How does a small protein grip a surface that is both charged and greasy? This mostly helical site on the S-adenosyl-L-methionine hydrolase-like protein from Eracentumvirus sets aspartates, which are costly to bury without a partner, beside phenylalanines, leucines and alanines, which favor being covered.

Target: MIAQTIKKAKYTVIASASRSNLTEAANIDRHIDAGFTLSALGYDRHVDVKGFYRETQADFASVELSRAIPVHTLNEVQQLATMYCGAFEQDCILAINNQTGDVWLVNLEGELFAKLGKWTLHTKKDASWNAYTYDGAFYYTAE

Starting minibinder, 74 residues: MRQEEMKRILEEDKAELEELAEENRGNPRKARRIRRAARIAFYVILFLNGNRISDSVLDRIRRFFERFLRILRA

The two are predicted to dock like this:
């Protein structure tokens, strides 16, 4: 669970290797590949999570395989941004400052370019949410 | 070990893995594992193109691939 993983880390990265134009089987392969790539780079601790996103209340939510990755330095956040945004062609990753709760989007260049709000834990899903992360026990939003 | 040397080693490893996968095309499960290893080498090469990393991280990458190759060649 994300809450237990982040207790001793300064930052949590939330990132997916999925691309919306690929099949589910291809995205599963990318998720597995990303796990091995993390291991090769020395990021051995992580938790599988699911990301949920929709553009508007009227849209169906897309679901994607993601990871929560505890790290201790901003340099590690920036390295993970390079991995996911470069090698896995993602637009950005999420970075959570575990001490302040601030949630940032981070791009290929390693910039914290958009602040989304505060990382917020919920016990129940809210039908009004357009975006959230699910770790198997709790739901998380940036508010 | 210098980062450019590591990229050359990984490019050679990737080429060897691609050749090994072709040699094992009659064993689909093994060939799939070998092709995955080649993809991981490619992803690490792309990562190294975008980052300057320490010798200790480079040593981790080398140890990872040496272990991975040893398993796949057996």
């Amino acid at each position: 669970m994300i809450a237990q993983t982040i207790k001793k880390a300064k930052y949590t990265v939330i990132a997916s290797a999925s691309r919306s134009n690929l099949t589910e089987a291809a995205n599963i392969d990318r998720h597995i590949d990303a796990g091995f790539t993390l291991s090769a780079l020395g990021y051995d601790r992580h938790v599988d999570v699911k990301g949920f996103y929709r553009e508007t209340q009227a849209d169906f939510a897309s679901v994607e395989l993601s990871r929560a990755i505890p790290v201790h330095t901003l340099n590690e956040v920036q390295q993970l941004a390079t991995m996911y945004c470069g090698a896995f062609e993602q637009d950005c990753i999420l970075a959570i400052n575990n001490q302040t709760g601030d949630v940032w989007l981070v791009n290929l260049e390693g910039e914290l370019f958009a602040k989304l709000g505060k990382w917020t834990l919920h016990t129940k899903k809210d039908a009004s949410w357009n975006a959230y992360t699910y770790d198997g026990a709790f739901y998380y939003t940036a508010e | 070990m210098r980062q450019e040397e590591m990229k050359r080693i990984l490019e050679e490893d990737k080429a060897e893995l691609e050749e090994l996968a072709e040699e094992n095309r009659g064993n689909p499960r093994k060939a799939r594992r070998i092709r995955r290893a080649a993809r991981i080498a490619f992803y690490v090469i792309l990562f190294l193109n975008g980052n300057r990393i320490s010798d200790s991280v480079l040593d981790r990458i080398r140890r990872f691939f040496e272990r991975f190759l040893r398993i796949l060649r057996a």

All structures and binding effects here are computed, not measured. Each round alters the template, the best design so far. Target residues are identified as such, and all others are the binder's.

## Round 1

In helix 2, R36 forms salt bridges with target D29 and D33 and lies against target I32 and F36. Y43 touches target D33, A87 and F88. Is binding preserved, improved or reduced following R36M and Y43A?

Prediction: Greatly reduced.

No reliable bound arrangement emerges. Losing both a positive charge and an aromatic ring probably removes too much grip.

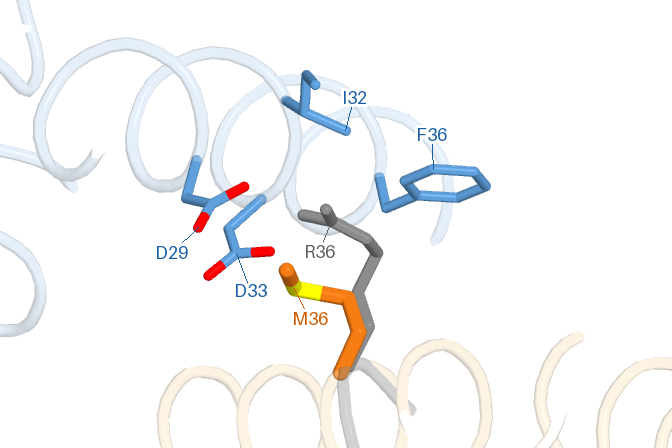
R36M on the template's pose, with the old side chain gray, the new one orange and target D29, I32, D33 and F36 blue. Only one of the repeated predictions is pictured each time, with dashes for its possible hydrogen bonds; the text goes by what most predictions agree on, which may be fewer bonds.

## Round 2

R36 and Y43 share target D33, while V44 grazes target T37, A40 and L41, and G50 grazes target T82. After R36W, Y43F, V44M and G50H, how well does this binder bind?

Prediction: Probably far less well than before.

Its placement becomes uncertain. Tryptophan offers bulk but cannot form arginine's salt bridges, which may be part of the cause.

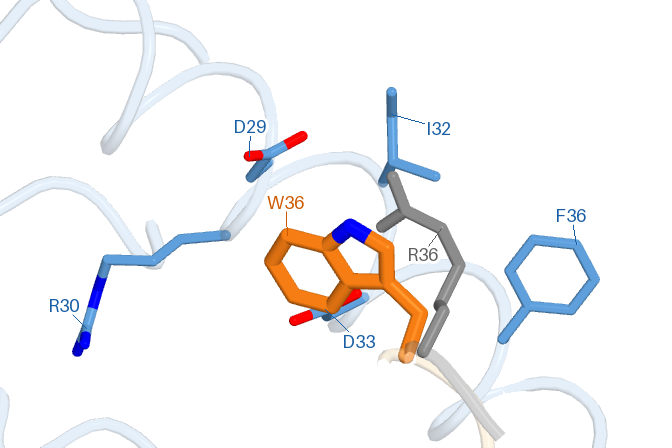
R36W on the template's pose, near target D29, R30, I32, D33 and F36.

## Round 3

In helix 2, R39 pairs with target D33 and I40 rests on target F36. Does the variant with R39Y and I40Y represent an improvement in binding?

Prediction: No, a large regression.

No convincing complex forms. A charge is gone, and the neighboring tyrosines may crowd the target helix.

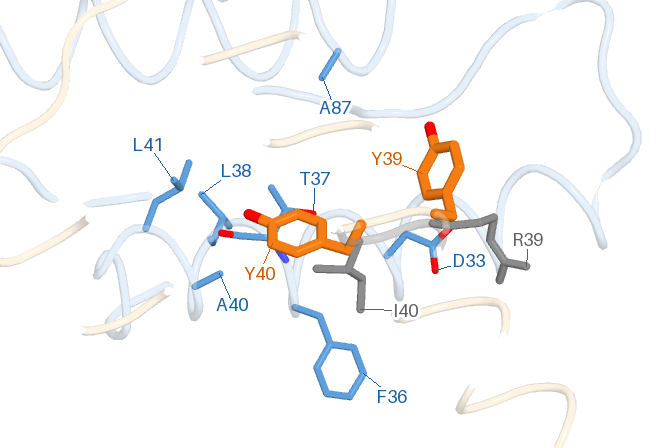
R39Y and I40Y on the template's pose, near target D33, F36, T37 and L41.

## Round 4

R36 and Y43 meet target D33, loop residue N51 hydrogen-bonds to target T82, and R60 in helix 3 touches target G42. What do R36G, Y43R, N51T and R60Q do to the interaction?

Prediction: They loosen it severely.

The binder has no dependable position. Contacts across the site change together and glycine may weaken the helix, so the blame cannot be divided.

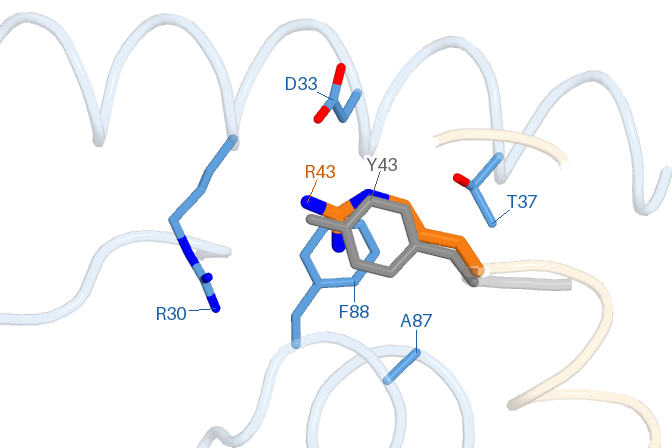
Y43R on the template's pose, near target R30, D33, T37, A87 and F88.

## Round 5

In helix 2, I40 touches target F36 and L46 touches target A87. Is binding preserved, improved or reduced following I40V and L46V?

Prediction: Improved.

The valines keep those partners, and both enter the template. Shorter nonpolar side chains may let the helix settle more comfortably, though the contacts alone do not explain the gain.

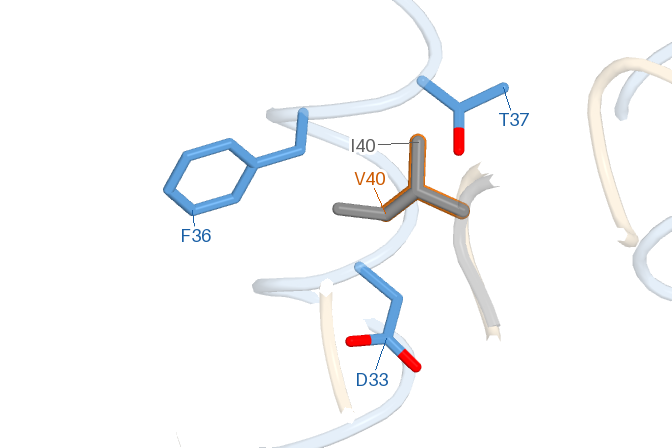
I40V beside target D33, F36 and T37.

## Round 6

R36 and R39 form salt bridges with target D33, Y43 lies on target A87 and F88, and F68 in helix 3 touches target F36. After R36K, R39P, Y43R and F68Y, how well does this binder bind?

Prediction: Probably much less well than before.

No trustworthy complex results. Lysine retains a charge, but proline removes one and probably distorts helix 2.

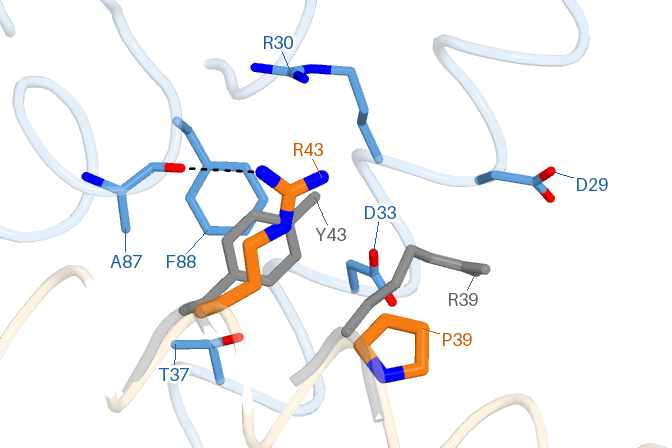
Y43R and R39P near target D29, D33, A87 and F88.

## Round 7

Loop residue R52 has no lasting target contact, while F68 leans on target F36. Does the variant with R52E and F68A represent an improvement in binding?

Prediction: Yes, an improvement.

Neither new residue steadily touches the target, but V44 now meets target L41. Removing the ring may let the binder shift, although the charge reversal could also contribute. Both changes join the template.

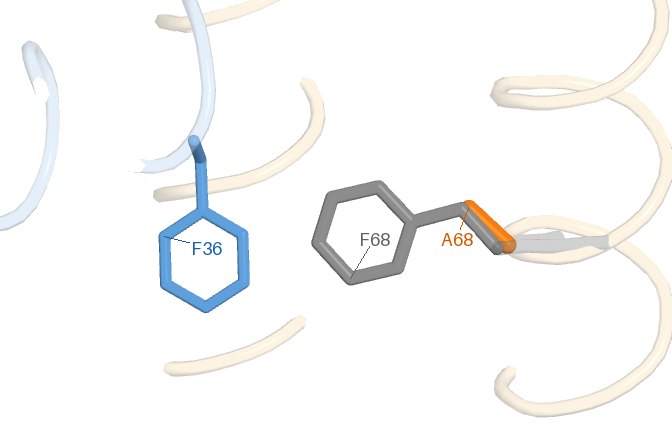
F68A beside target F36.

## Round 8

R36 pairs with target D29 and D33, while F47, farther along helix 2, nestles among target L41, Q79, T82 and M83. What do R36S and F47L do to the interaction?

Prediction: They loosen it sharply.

S36 manages a hydrogen bond to target D33, L47 reaches only target L41, and R60 loses a backbone hydrogen bond to target S39. Both replacements seem too short to do their predecessors' work.

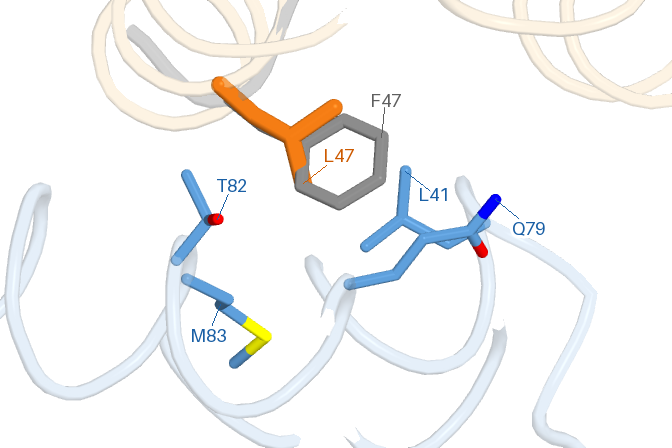
F47L among target L41, Q79, T82 and M83.

## Round 9

F47 spans target L41, Q79, T82 and M83. In helix 3, V57 grazes target L41, I61 rests on it, and F64 covers target F36, S39 and A40. Is binding preserved, improved or reduced following F47L, V57T, I61L and F64L?

Prediction: Greatly reduced.

L47 loses target T82 and M83, and L64 keeps only target A40. T57 meets target L41, L61 adds target A40, Y43 hydrogen-bonds to target D33 and I53 reaches target Q79. These gains apparently cannot offset the lost packing.

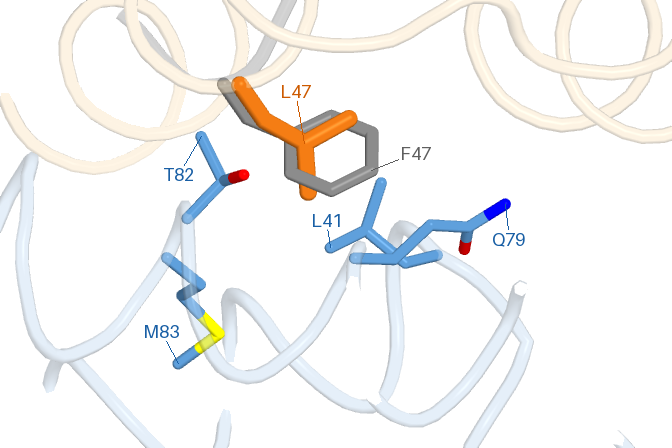
F47L beside target L41, Q79, T82 and M83.

## Round 10

R36 pairs with the target's aspartates, F47 sits against target M83, and F65 skims target A40. R60 now links target S39, G42 and D44. After R36K, F47Y, R60L and F65P, how well does this binder bind?

Prediction: Probably far less well than before.

The bound position is unresolved. Plausible causes include a proline in helix 3, a buried tyrosine hydroxyl and the lost salt bridge to target D44.

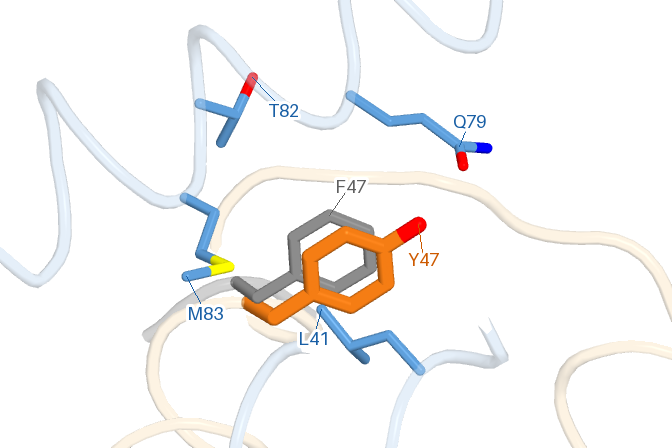
F47Y on the template's pose, among target L41, Q79, T82 and M83.

## Round 11

R36 pairs with target D29 and D33, N51 hydrogen-bonds to target T82, and F64 covers target A40, which F65 only brushes. Does the variant with R36E, N51F, F64I and F65L represent an improvement in binding?

Prediction: No, a steep regression.

No clear docking emerges. Glutamate probably repels the target's aspartates, and phenylalanine cannot supply the loop's hydrogen bond.

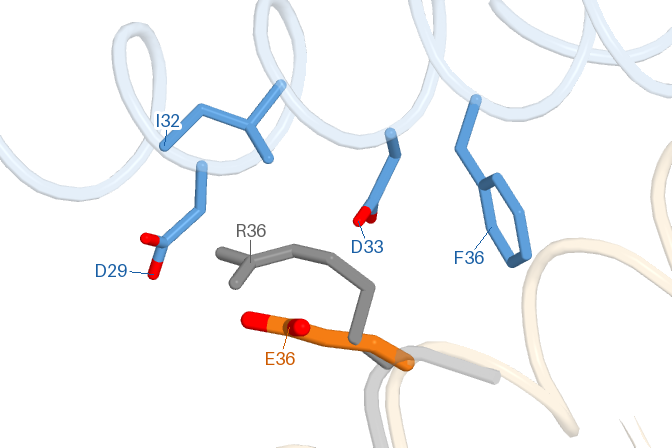
R36E near target D29, I32, D33 and F36.

## Round 12

Y43 rests against target D33, A87 and F88, and F65 just reaches target A40. What do Y43H and F65M do to the interaction?

Prediction: They loosen it greatly.

H43 keeps the same partners, M65 makes no lasting contact, and V40 loses its contact with target T37. The smaller, more polar ring may fit less well, but these modest shifts hardly explain so large a drop.

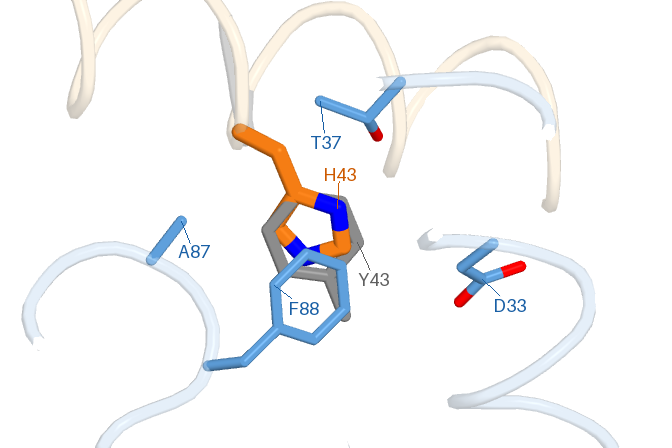
Y43H beside target D33, T37, A87 and F88.

## Round 13

V40 touches target F36 and T37, F47 lies between target L41 and M83, R60 pairs with target D44, and F64 covers target A40. Is binding preserved, improved or reduced following V40A, F47M, R60I and F64L?

Prediction: Severely reduced.

The binder cannot be placed reliably. Thinner packing on both helices probably compounds the loss of a salt bridge.

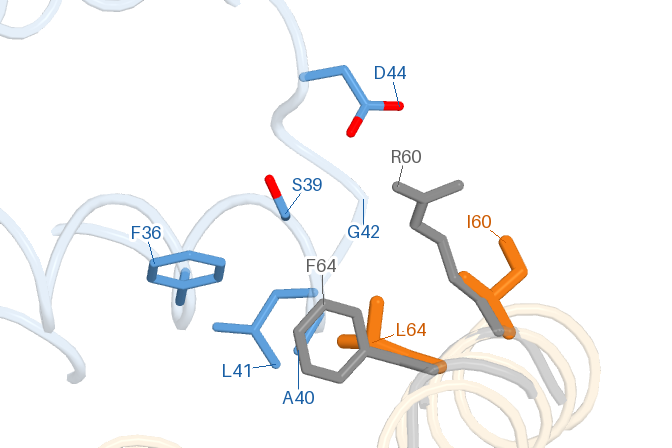
R60I and F64L on the template's pose, near target F36, S39, A40, G42 and D44.

## Round 14

R39 pairs with target D33, and F64 lies across target F36, S39 and A40. After R39Y and F64A, how well does this binder bind?

Prediction: Probably much less well than before.

No credible complex appears. Tyrosine lacks the charge, and alanine may be too small to support helix 3 against the target.

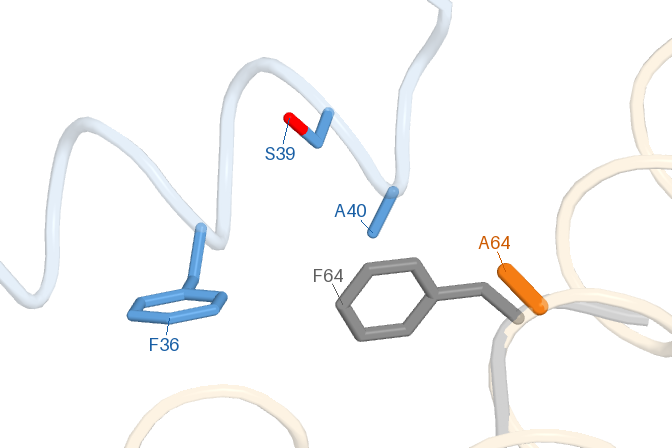
F64A on the template's pose, beside target F36, S39 and A40.

## Round 15

I34 in helix 2 has no steady target partner, G50 grazes target T82, V57 grazes target L41, and F64 covers target F36, S39 and A40. Does the variant with I34A, G50M, V57I and F64I represent an improvement in binding?

Prediction: Yes, an improvement.

M50 reaches target T82, G86 and L108, and I57 settles on target L41 as V44 and I61 let go of it. I64 keeps only target A40, and A34 stays uninvolved. The new packing plausibly outweighs the losses, and all four changes enter the template.

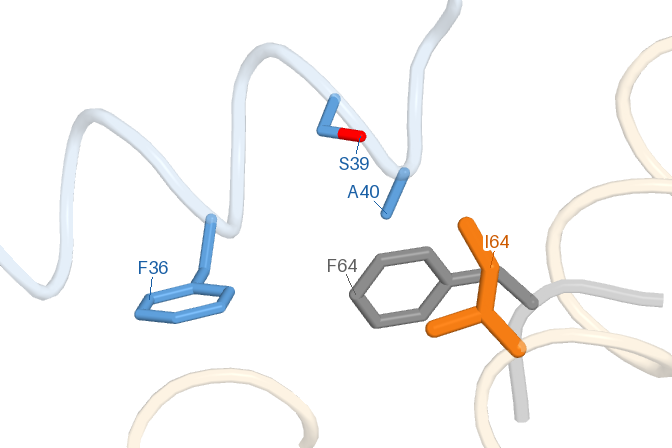
F64I beside target F36, S39 and A40.

## Round 16

Y43 touches target D33, A87 and F88, E52 brushes target Q79, I57 rests on target L41, and R60 links target S39, G42 and D44. What do Y43E, E52K, I57Q and R60K do to the interaction?

Prediction: They loosen it greatly.

E43 keeps target A87 and F88 but leaves target D33, perhaps through repulsion. K52 still brushes target Q79, and Q57 trades packing for a hydrogen bond to the backbone of target L41. K60 keeps the salt bridge but loses the hydrogen bond to target S39.

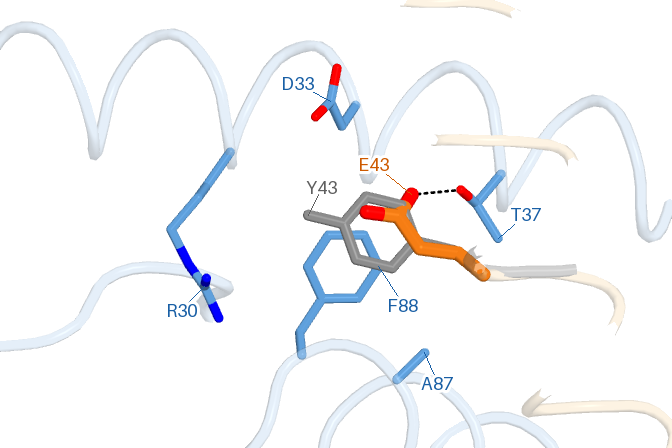
Y43E near target R30, D33, T37, A87 and F88.

## What does this target want?

The best design comes from round 15 and is predicted to bind far better than the start. It carries I34A, I40V, L46V, G50M, R52E, V57I, F64I and F68A.

Final sequence: MRQEEMKRILEEDKAELEELAEENRGNPRKARRARRAARVAFYVIVFLNMNEISDSILDRIRRIFERALRILRA

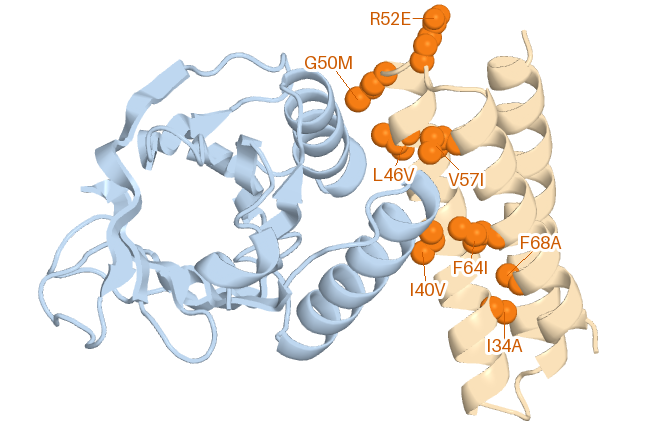
The final complex, with the target pale blue, the binder pale orange and side chains that differ from the start as orange spheres.

The predictions favor arginines facing the acidic residues: R36 at target D29 and D33, R39 at target D33, and R60 at target D44 and the backbone of target S39. They favor aromatic rings along helix 2, with Y43 on target A87 and F88, and F47 among target L41, Q79, T82 and M83. N51 adds a hydrogen bond to target T82.

Around these, they favor aliphatic packing: valines at binder positions 40 and 46, methionine at 50, and isoleucines at 57 and 64. Rings at 64 and 68 appear dispensable.

They disfavor replacing those arginines, Y43, F47 or N51, even with similar residues, and putting proline in the contact helices. Because every round combines changes, these preferences are inferred from groups, and no single change is shown to be decisive.